Student: The target is an integral membrane protein from Actinomycetes, and the site mixes oily side chains with charged ones. How can a nanobody cover such a surface when burying a charge means stripping away its water?

The target sequence is: MPPEKKTLIPRPVTPRAHGLVDYALLGVWAGVPRLLGLPRRVRTVFQVMGLAQVGLNAVTDQPYALRRLVPFRVHGEIEKYSGPLYIVLPLVVGAWRDPRSRAFHLVFGAVLLTNFNLTNWWDSPTES

The starting nanobody is: QVQLQESGGGLVQAGGSLRLSCAVSGSISRIYVVDWYRQAPGKQRELVASLLIGGSTAYADSVKGRFTITRDNAKNTVYLQMNSLKPEDTAVYYCHAYVSRRGRLFGYDSYWGQGTQVTVSS

A model of the two together, with the target as the first chain:
Amino acid sequence: MPPEKKTLIPRPVTPRAHGLVDYALLGVWAGVPRLLGLPRRVRTVFQVMGLAQVGLNAVTDQPYALRRLVPFRVHGEIEKYSGPLYIVLPLVVGAWRDPRSRAFHLVFGAVLLTNFNLTNWWDSPTES
Amino acid sequence: QVQLQESGGGLVQAGGSLRLSCAVSGSISRIYVVDWYRQAPGKQRELVASLLIGGSTAYADSVKGRFTITRDNAKNTVYLQMNSLKPEDTAVYYCHAYVSRRGRLFGYDSYWGQGTQVTVSS
Repeated sequence: MPPEKKTLIPRPVTPRAHGLVDYALLGVWAGVPRLLGLPRRVRTVFQVMGLAQVGLNAVTDQPYALRRLVPFRVHGEIEKYSGPLYIVLPLVVGAWRDPRSRAFHLVFGAVLLTNFNLTNWWDSPTES
Repeated sequence: QVQLQESGGGLVQAGGSLRLSCAVSGSISRIYVVDWYRQAPGKQRELVASLLIGGSTAYADSVKGRFTITRDNAKNTVYLQMNSLKPEDTAVYYCHAYVSRRGRLFGYDSYWGQGTQVTVSS
């Protein structure tokens, strides 16, 4: 029987959808800062963060993994702490001195928070 | 090899309490996740409570506020405190764990206990 969807806070993002979003973020982090002409230091920080995120996702137990070395729920625990880091690092390199970098940072901060908070970390692949 | 042993099940009246134990033994390295599942007759096994390595806990909506999962690192034992028990809590309760492979930076294996019966009479 499928699980009930009647919760007070819906969490519609499945492990499959979360994994797909994580891979898409690399493409955006690698491409969009370059297209916007962001400063090199800011562009590099976003690219490094994107590579780190893809690396984690590629070893997380989810349908699009290269190797299943980390349980999906542990991936969520890591993002609980790495998410704030992804928000702070662009500030440290001066992303908010440049209006385009500031706008980019705000948009992807919102994407990160939305993806994390809407993901169903209870949707265990072991039981599905 | 890692082994999980549940204990503490039994018969209890509605409104009562039980504390289940899951003792983890064997070649134990890092325990990433410990879960409690339950399965009532004729129903699918469901996740009841989860305790992650960072200390985060999560509970099924049906048991929030009544059940508490805790860990005793010195004994490698995880507890499920079940309060305000209801007849619908009657099930076999299973311990499950994701444990890291010894000597590896990454990788994990899944282990299950044999189950312990909890029966709540009205």

Tutor: We can follow that problem through substitutions, each trial being compared with the working design, the best so far. All structures and binding outcomes here are computed predictions, with no measurement behind them. Numbering runs sequentially along each chain, without an antibody numbering scheme.

Student: The first trial is G54Y in the binder's CDR2. The starting design has no reliable placement on the target, so the glycine has no assigned contacts.

Tutor: Predicted affinity decreases, and the start remains the working design. The variant cannot be placed reliably either, so contacts offer no explanation.

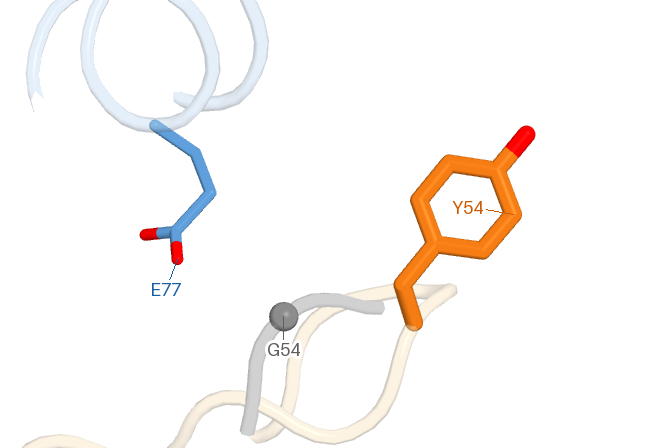
Binder substitution G54Y is shown with target E77, with the old side chain in gray, the new one in orange and the target in blue. These views use one predicted model apiece and draw its polar contacts as dashes; the discussion ignores those that don't recur across predictions.

Student: What about G54Y together with Y32W and V33I in CDR1 and F106I in CDR3, again with no earlier contacts to go on?

Tutor: Predicted affinity increases, and all four are carried forward. Binder W32 rests on target V74, I33 on P71, R73 and V74, and I106 on L69 and V70. Binder Y54 lies against target E77 and Y81, with a backbone hydrogen bond to E77. Nonpolar packing probably helps, but no single substitution can take the credit.

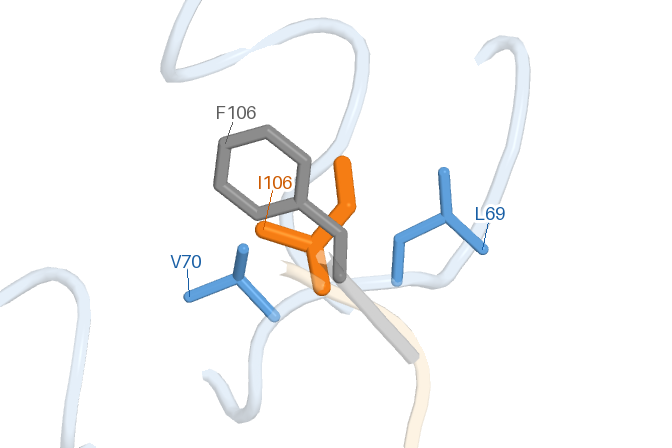
Binder substitution F106I is shown with target L69 and V70.

Student: Next is G107S in CDR3, where the glycine shares a backbone-to-backbone hydrogen bond with target L69.

Tutor: It brings a large predicted gain and joins the working design. The serine only grazes target R68 and L69, but the nanobody shifts. Binder W32 gains contact with target V70, L47 with P2, and I53 with V74, while binder A58 leaves target W122, Y98 leaves P71, and I106 leaves V70. Serine is less flexible than glycine, so the benefit may come from reseating the loop.

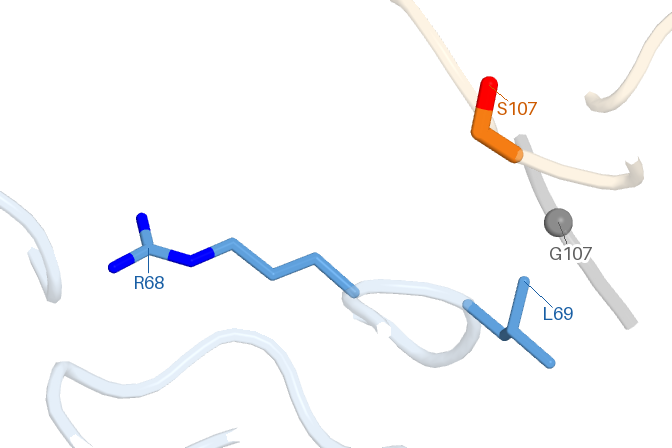
Binder substitution G107S is shown with target R68 and L69.

Student: Binder I53 now touches target V74. What does I53F do?

Tutor: Predicted affinity decreases sharply, and no dependable binding arrangement remains. The ring may be too bulky for the space that isoleucine fills beside the valine.

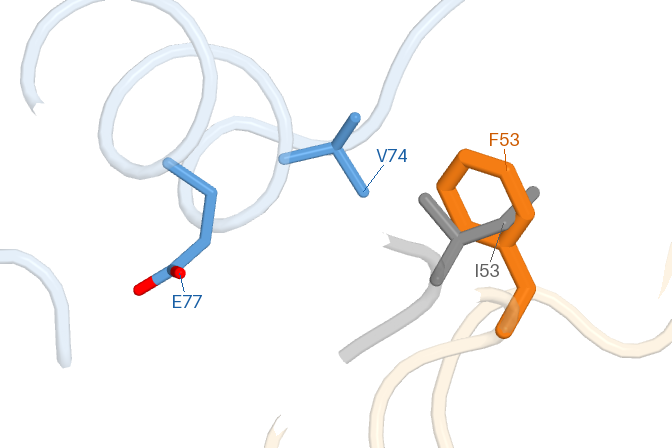
Binder substitution I53F is shown with target V74 and E77.

Student: And S107F, replacing the serine that brushes target R68 and L69?

Tutor: That is a large predicted loss, with the nanobody's position left uncertain. Light contact need not mean spare room, and this loop probably needs a small residue here.

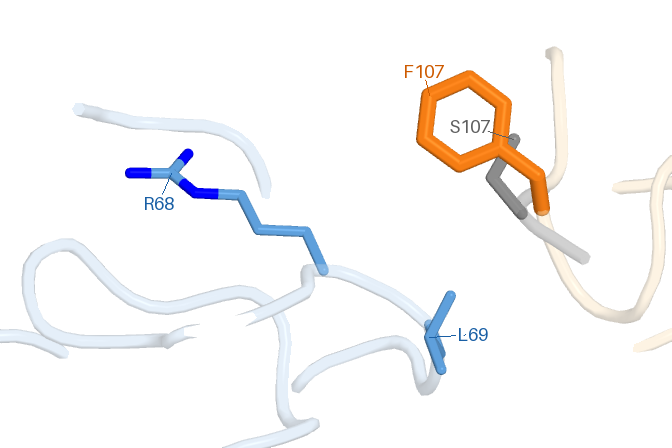
Binder substitution S107F is shown with target R68 and L69.

Student: Binder Y54 lies against target V74, E77 and I78, with a backbone hydrogen bond to E77. How does Y54K fare beside that glutamate?

Tutor: By the model, it is far less likely to bind, and it has no settled placement. Lysine could in principle pair with the acid, but a broad ring seems better suited to covering this helix.

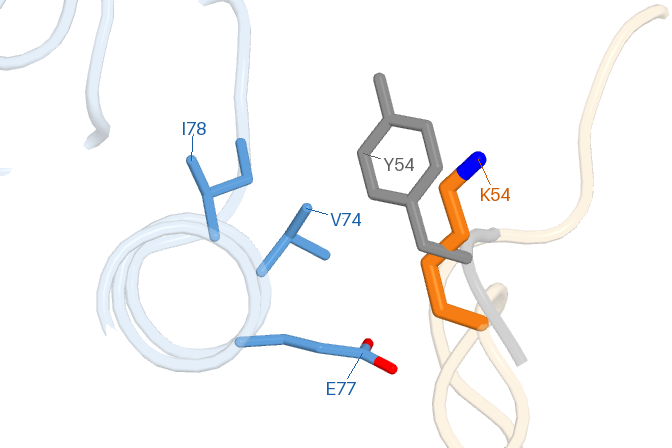
Binder substitution Y54K is shown with target V74, E77 and I78.

Student: Another trial combines L52N, I53T, S107R and Y108R. Binder L52 touches target R73 and E77, I53 touches V74, and S107 skims R68 and L69. Binder Y108 hydrogen-bonds to target D61 and lies against it, L69, V70 and P71.

Tutor: Predicted affinity decreases greatly, and no new contacts can be trusted. Trading nonpolar surface for polar groups may undo the packing, and the arginines could repel target R68, but these effects cannot be separated.

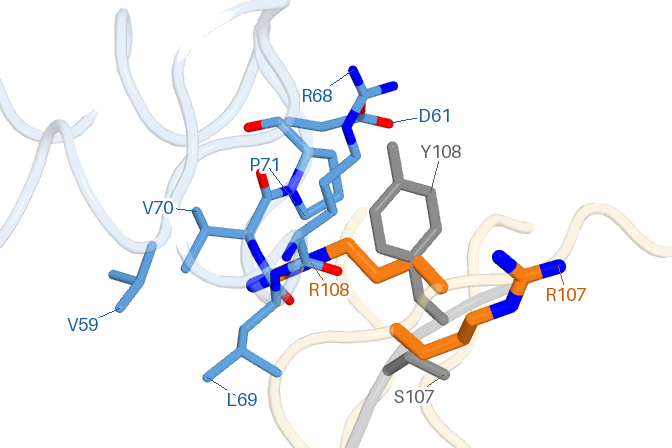
Binder substitutions Y108R and S107R are overlaid on the earlier design's pose, with target V59, D61, R68, L69, V70 and P71.

Student: What of I53H, Y59K, Y98E and S107E? Binder I53 meets target V74, and binder Y59 has no lasting contact. Binder Y98 just reaches target R73, as S107 does R68 and L69.

Tutor: The set gives a large predicted loss and no credible docking. Acids near the target's arginines evidently do not suffice. Losing the isoleucine or crowding position 107 would fit the earlier single substitutions, though neither is isolated here.

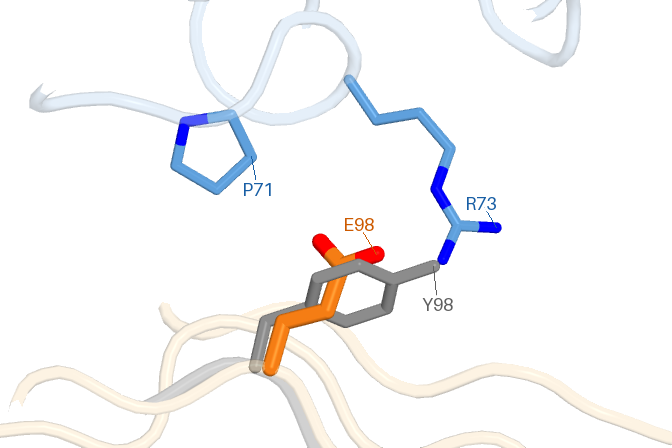
Binder substitution Y98E is shown with target P71 and R73.

Student: Then comes D109N in CDR3, at an aspartate with no consistent target contact.

Tutor: Predicted affinity increases, and N109 enters the working design. It has no consistent contact either, but binder S107 gains a hydrogen bond to the backbone of target R68. Meanwhile, the binder's own D61 loses a salt bridge to target K5, and binder Y108 leaves target L69. Removing the charge may let CDR3 settle differently, although the contacts do not fully explain the gain.

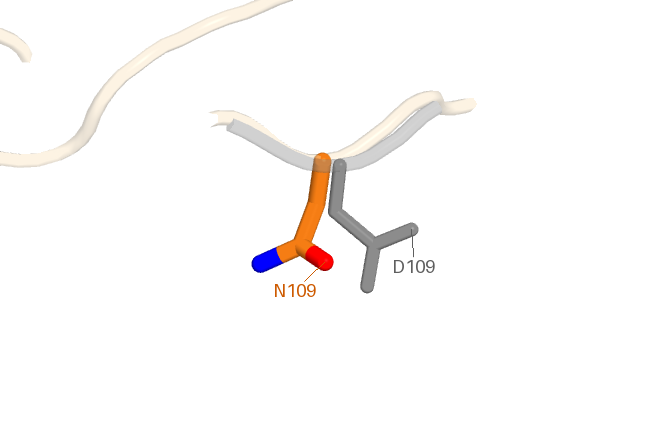
Binder substitution D109N is shown with no target residue close enough to draw.

Student: What about Y54R? The tyrosine still covers target V74, E77 and I78 and keeps its backbone hydrogen bond.

Tutor: The predicted loss is large, and the model cannot place the variant with confidence. Arginine fares like lysine, which suggests that a positive charge near target E77 cannot replace the ring's packing.

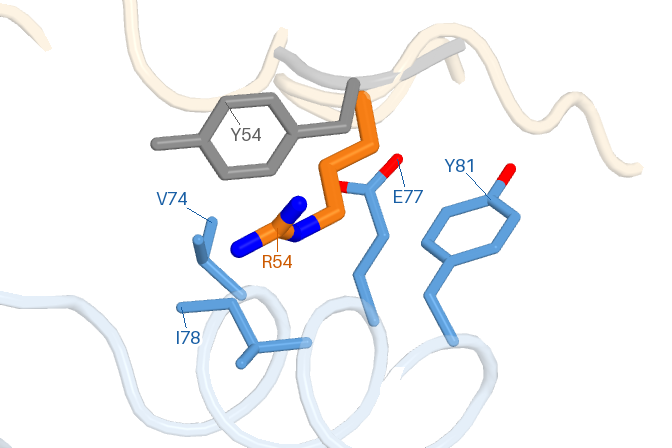
Binder substitution Y54R is overlaid on the earlier design's pose, with target V74, E77, I78 and Y81.

Student: Binder I33 sits against target P71, R73 and V74. What happens with I33Y?

Tutor: Predicted affinity decreases, so isoleucine stays. The tyrosine still touches target P71 and R73 and adds a hydrogen bond to R73, but it loses V74. Binder S107 also loses its bond to target R68, and Y108 its contact with V70. The larger ring seems to disturb more than its new bond repays.

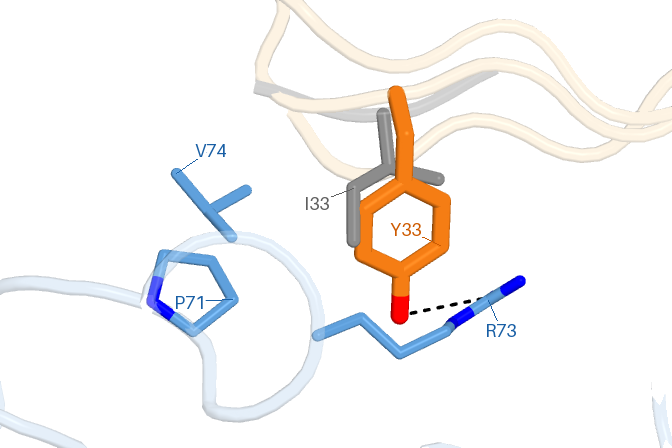
Binder substitution I33Y is shown with target P71, R73 and V74.

Student: Consider I33E, S50I, Y54K and Y108V. Binder I33 and Y54 have the contacts we just discussed, while S50 hydrogen-bonds to target R73 and touches W122. Binder Y108 bonds to target D61 and covers V70 and P71.

Tutor: This variant is far less likely to bind, by the model, and its placement is unresolved. Y54K was already costly alone. The others remove hydroxyl groups and put a charge into a packed position, which may add to the damage.

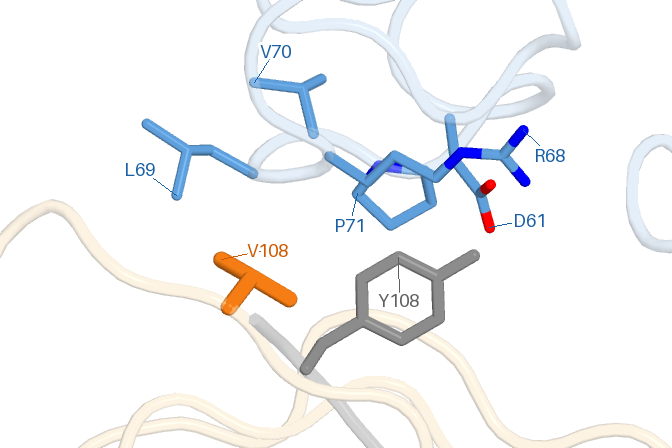
Binder substitution Y108V is shown with target D61, R68, L69, V70 and P71.

Student: How about D35L, Y54F, Y98Q and L105I? Binder D35 forms a salt bridge with target R73, which binder Y98 only brushes. Binder Y54 covers target V74, E77 and I78, and binder L105 has a backbone hydrogen bond to target R67.

Tutor: Predicted affinity decreases steeply, leaving no trustworthy interface. Depriving the target's R73 of its counter-charge is a plausible cause. With the substitutions bundled, we cannot tell whether phenylalanine alone would serve at position 54.

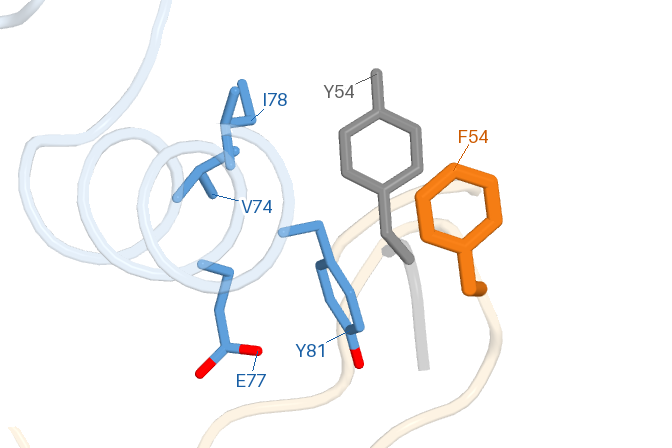
Binder substitution Y54F is shown with target V74, E77, I78 and Y81.

Student: And I33R by itself, at the isoleucine touching target P71, R73 and V74?

Tutor: A large predicted loss follows, without a well-defined complex. A long, positive side chain probably fits poorly against proline and valine, and it may repel target R73.

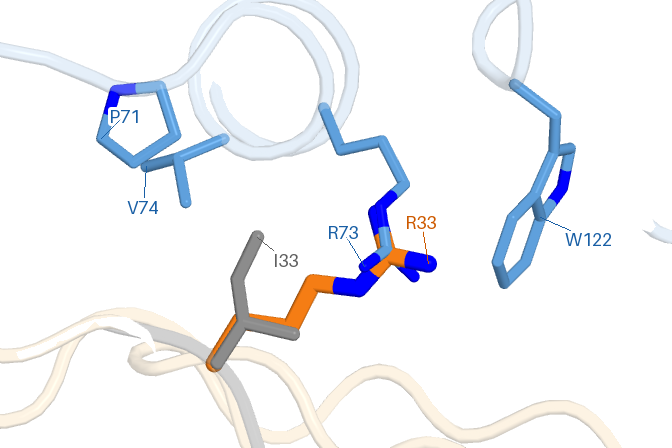
Binder substitution I33R is overlaid on the earlier design's pose, with target P71, R73, V74 and W122.

Student: Next are I33V, L52M, Y54K and S56I. Between them, binder I33, L52 and Y54 cover target P71, R73, V74, E77 and I78. Binder S56 touches target E77 and hydrogen-bonds to it through both backbone and side chain.

Tutor: The model makes binding much less likely and finds no convincing placement. Y54K could be enough to explain that, so the milder changes at 33 and 52 cannot be judged. Removing the serine hydroxyl may also leave target E77 short of a partner.

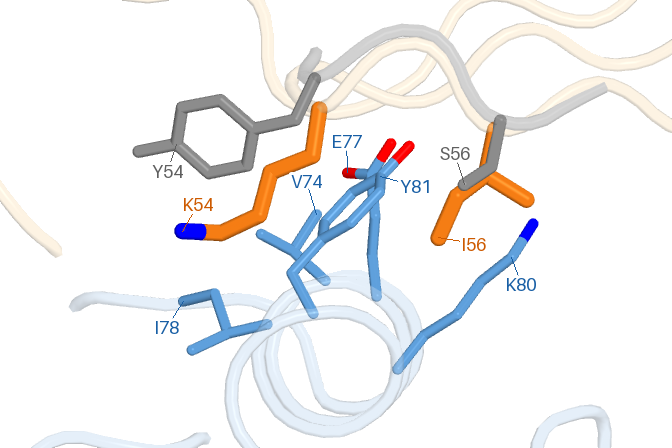
Binder substitutions Y54K and S56I are overlaid on the earlier design's pose, with target V74, E77, I78, K80 and Y81.

Student: What does Y108W do? The tyrosine hydrogen-bonds to target D61 and rests against it, V70 and P71.

Tutor: Predicted affinity decreases greatly, and the new contacts are too uncertain to read. Tryptophan is aromatic too, but it is larger and has its hydrogen-bond donor elsewhere, so tyrosine's particular geometry probably matters.

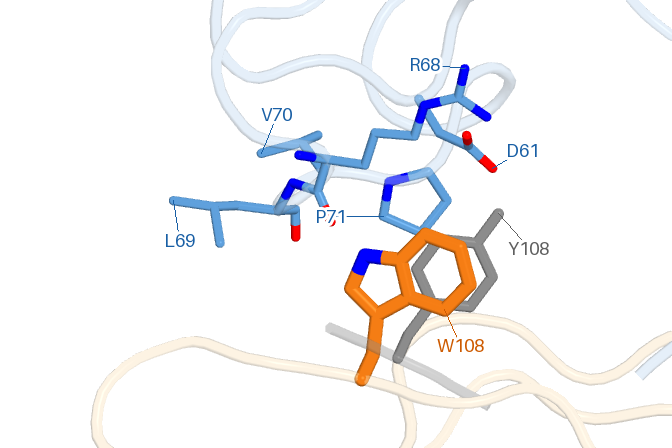
Binder substitution Y108W is shown with target D61, R68, L69, V70 and P71.

Student: And D35G, at the aspartate paired with target R73?

Tutor: It gives a large predicted loss, with no reliable bound arrangement. Glycine cannot form the salt bridge, so this single substitution supports the importance of that pairing, though added backbone flexibility could contribute.

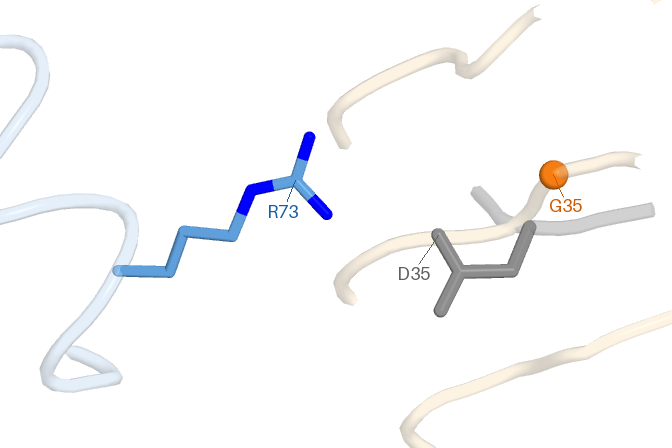
Binder substitution D35G is shown with target R73.

Student: Which design comes out best overall?

Tutor: The one carrying Y32W, V33I, G54Y, F106I, G107S and D109N. It shows a large predicted gain over the start, and its interface is modelled with confidence.

Its sequence is: QVQLQESGGGLVQAGGSLRLSCAVSGSISRIWIVDWYRQAPGKQRELVASLLIYGSTAYADSVKGRFTITRDNAKNTVYLQMNSLKPEDTAVYYCHAYVSRRGRLISYNSYWGQGTQVTVSS

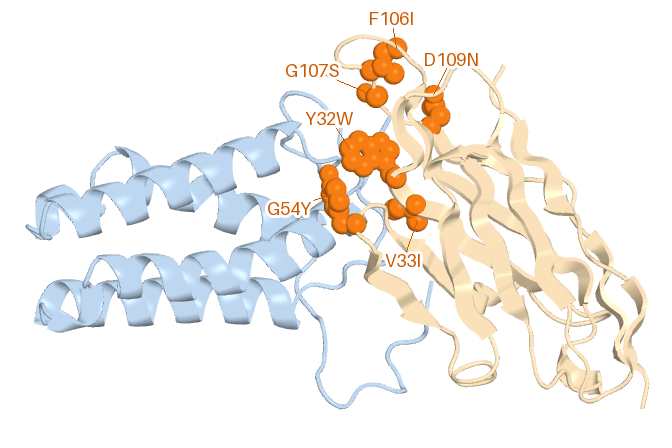
The whole final complex is shown with the target in pale blue, the binder in pale orange and the side chains that differ from the start as orange spheres.

Student: So what does this target want from a binder?

Tutor: The predictions favor closely fitted nonpolar cover for target V70, P71, V74 and I78, supplied by binder W32, I33, I53, Y54 and Y108. They also favor partners for the nearby charges. Binder D35 and S50 meet target R73, S56 and the CDR2 backbone meet target E77, and Y108 hydrogen-bonds to target D61. From the framework, binder L47 touches target P2 and W122, and binder D61 pairs with target K6. In CDR3, a small serine at 107 and a neutral asparagine at 109 are preferred, probably for their effect on loop shape.

On the binder, the predictions argue against positive charges at 33 and 54, bulky rings at 33, 53 and 107, tryptophan at 108, and removing the acid at 35.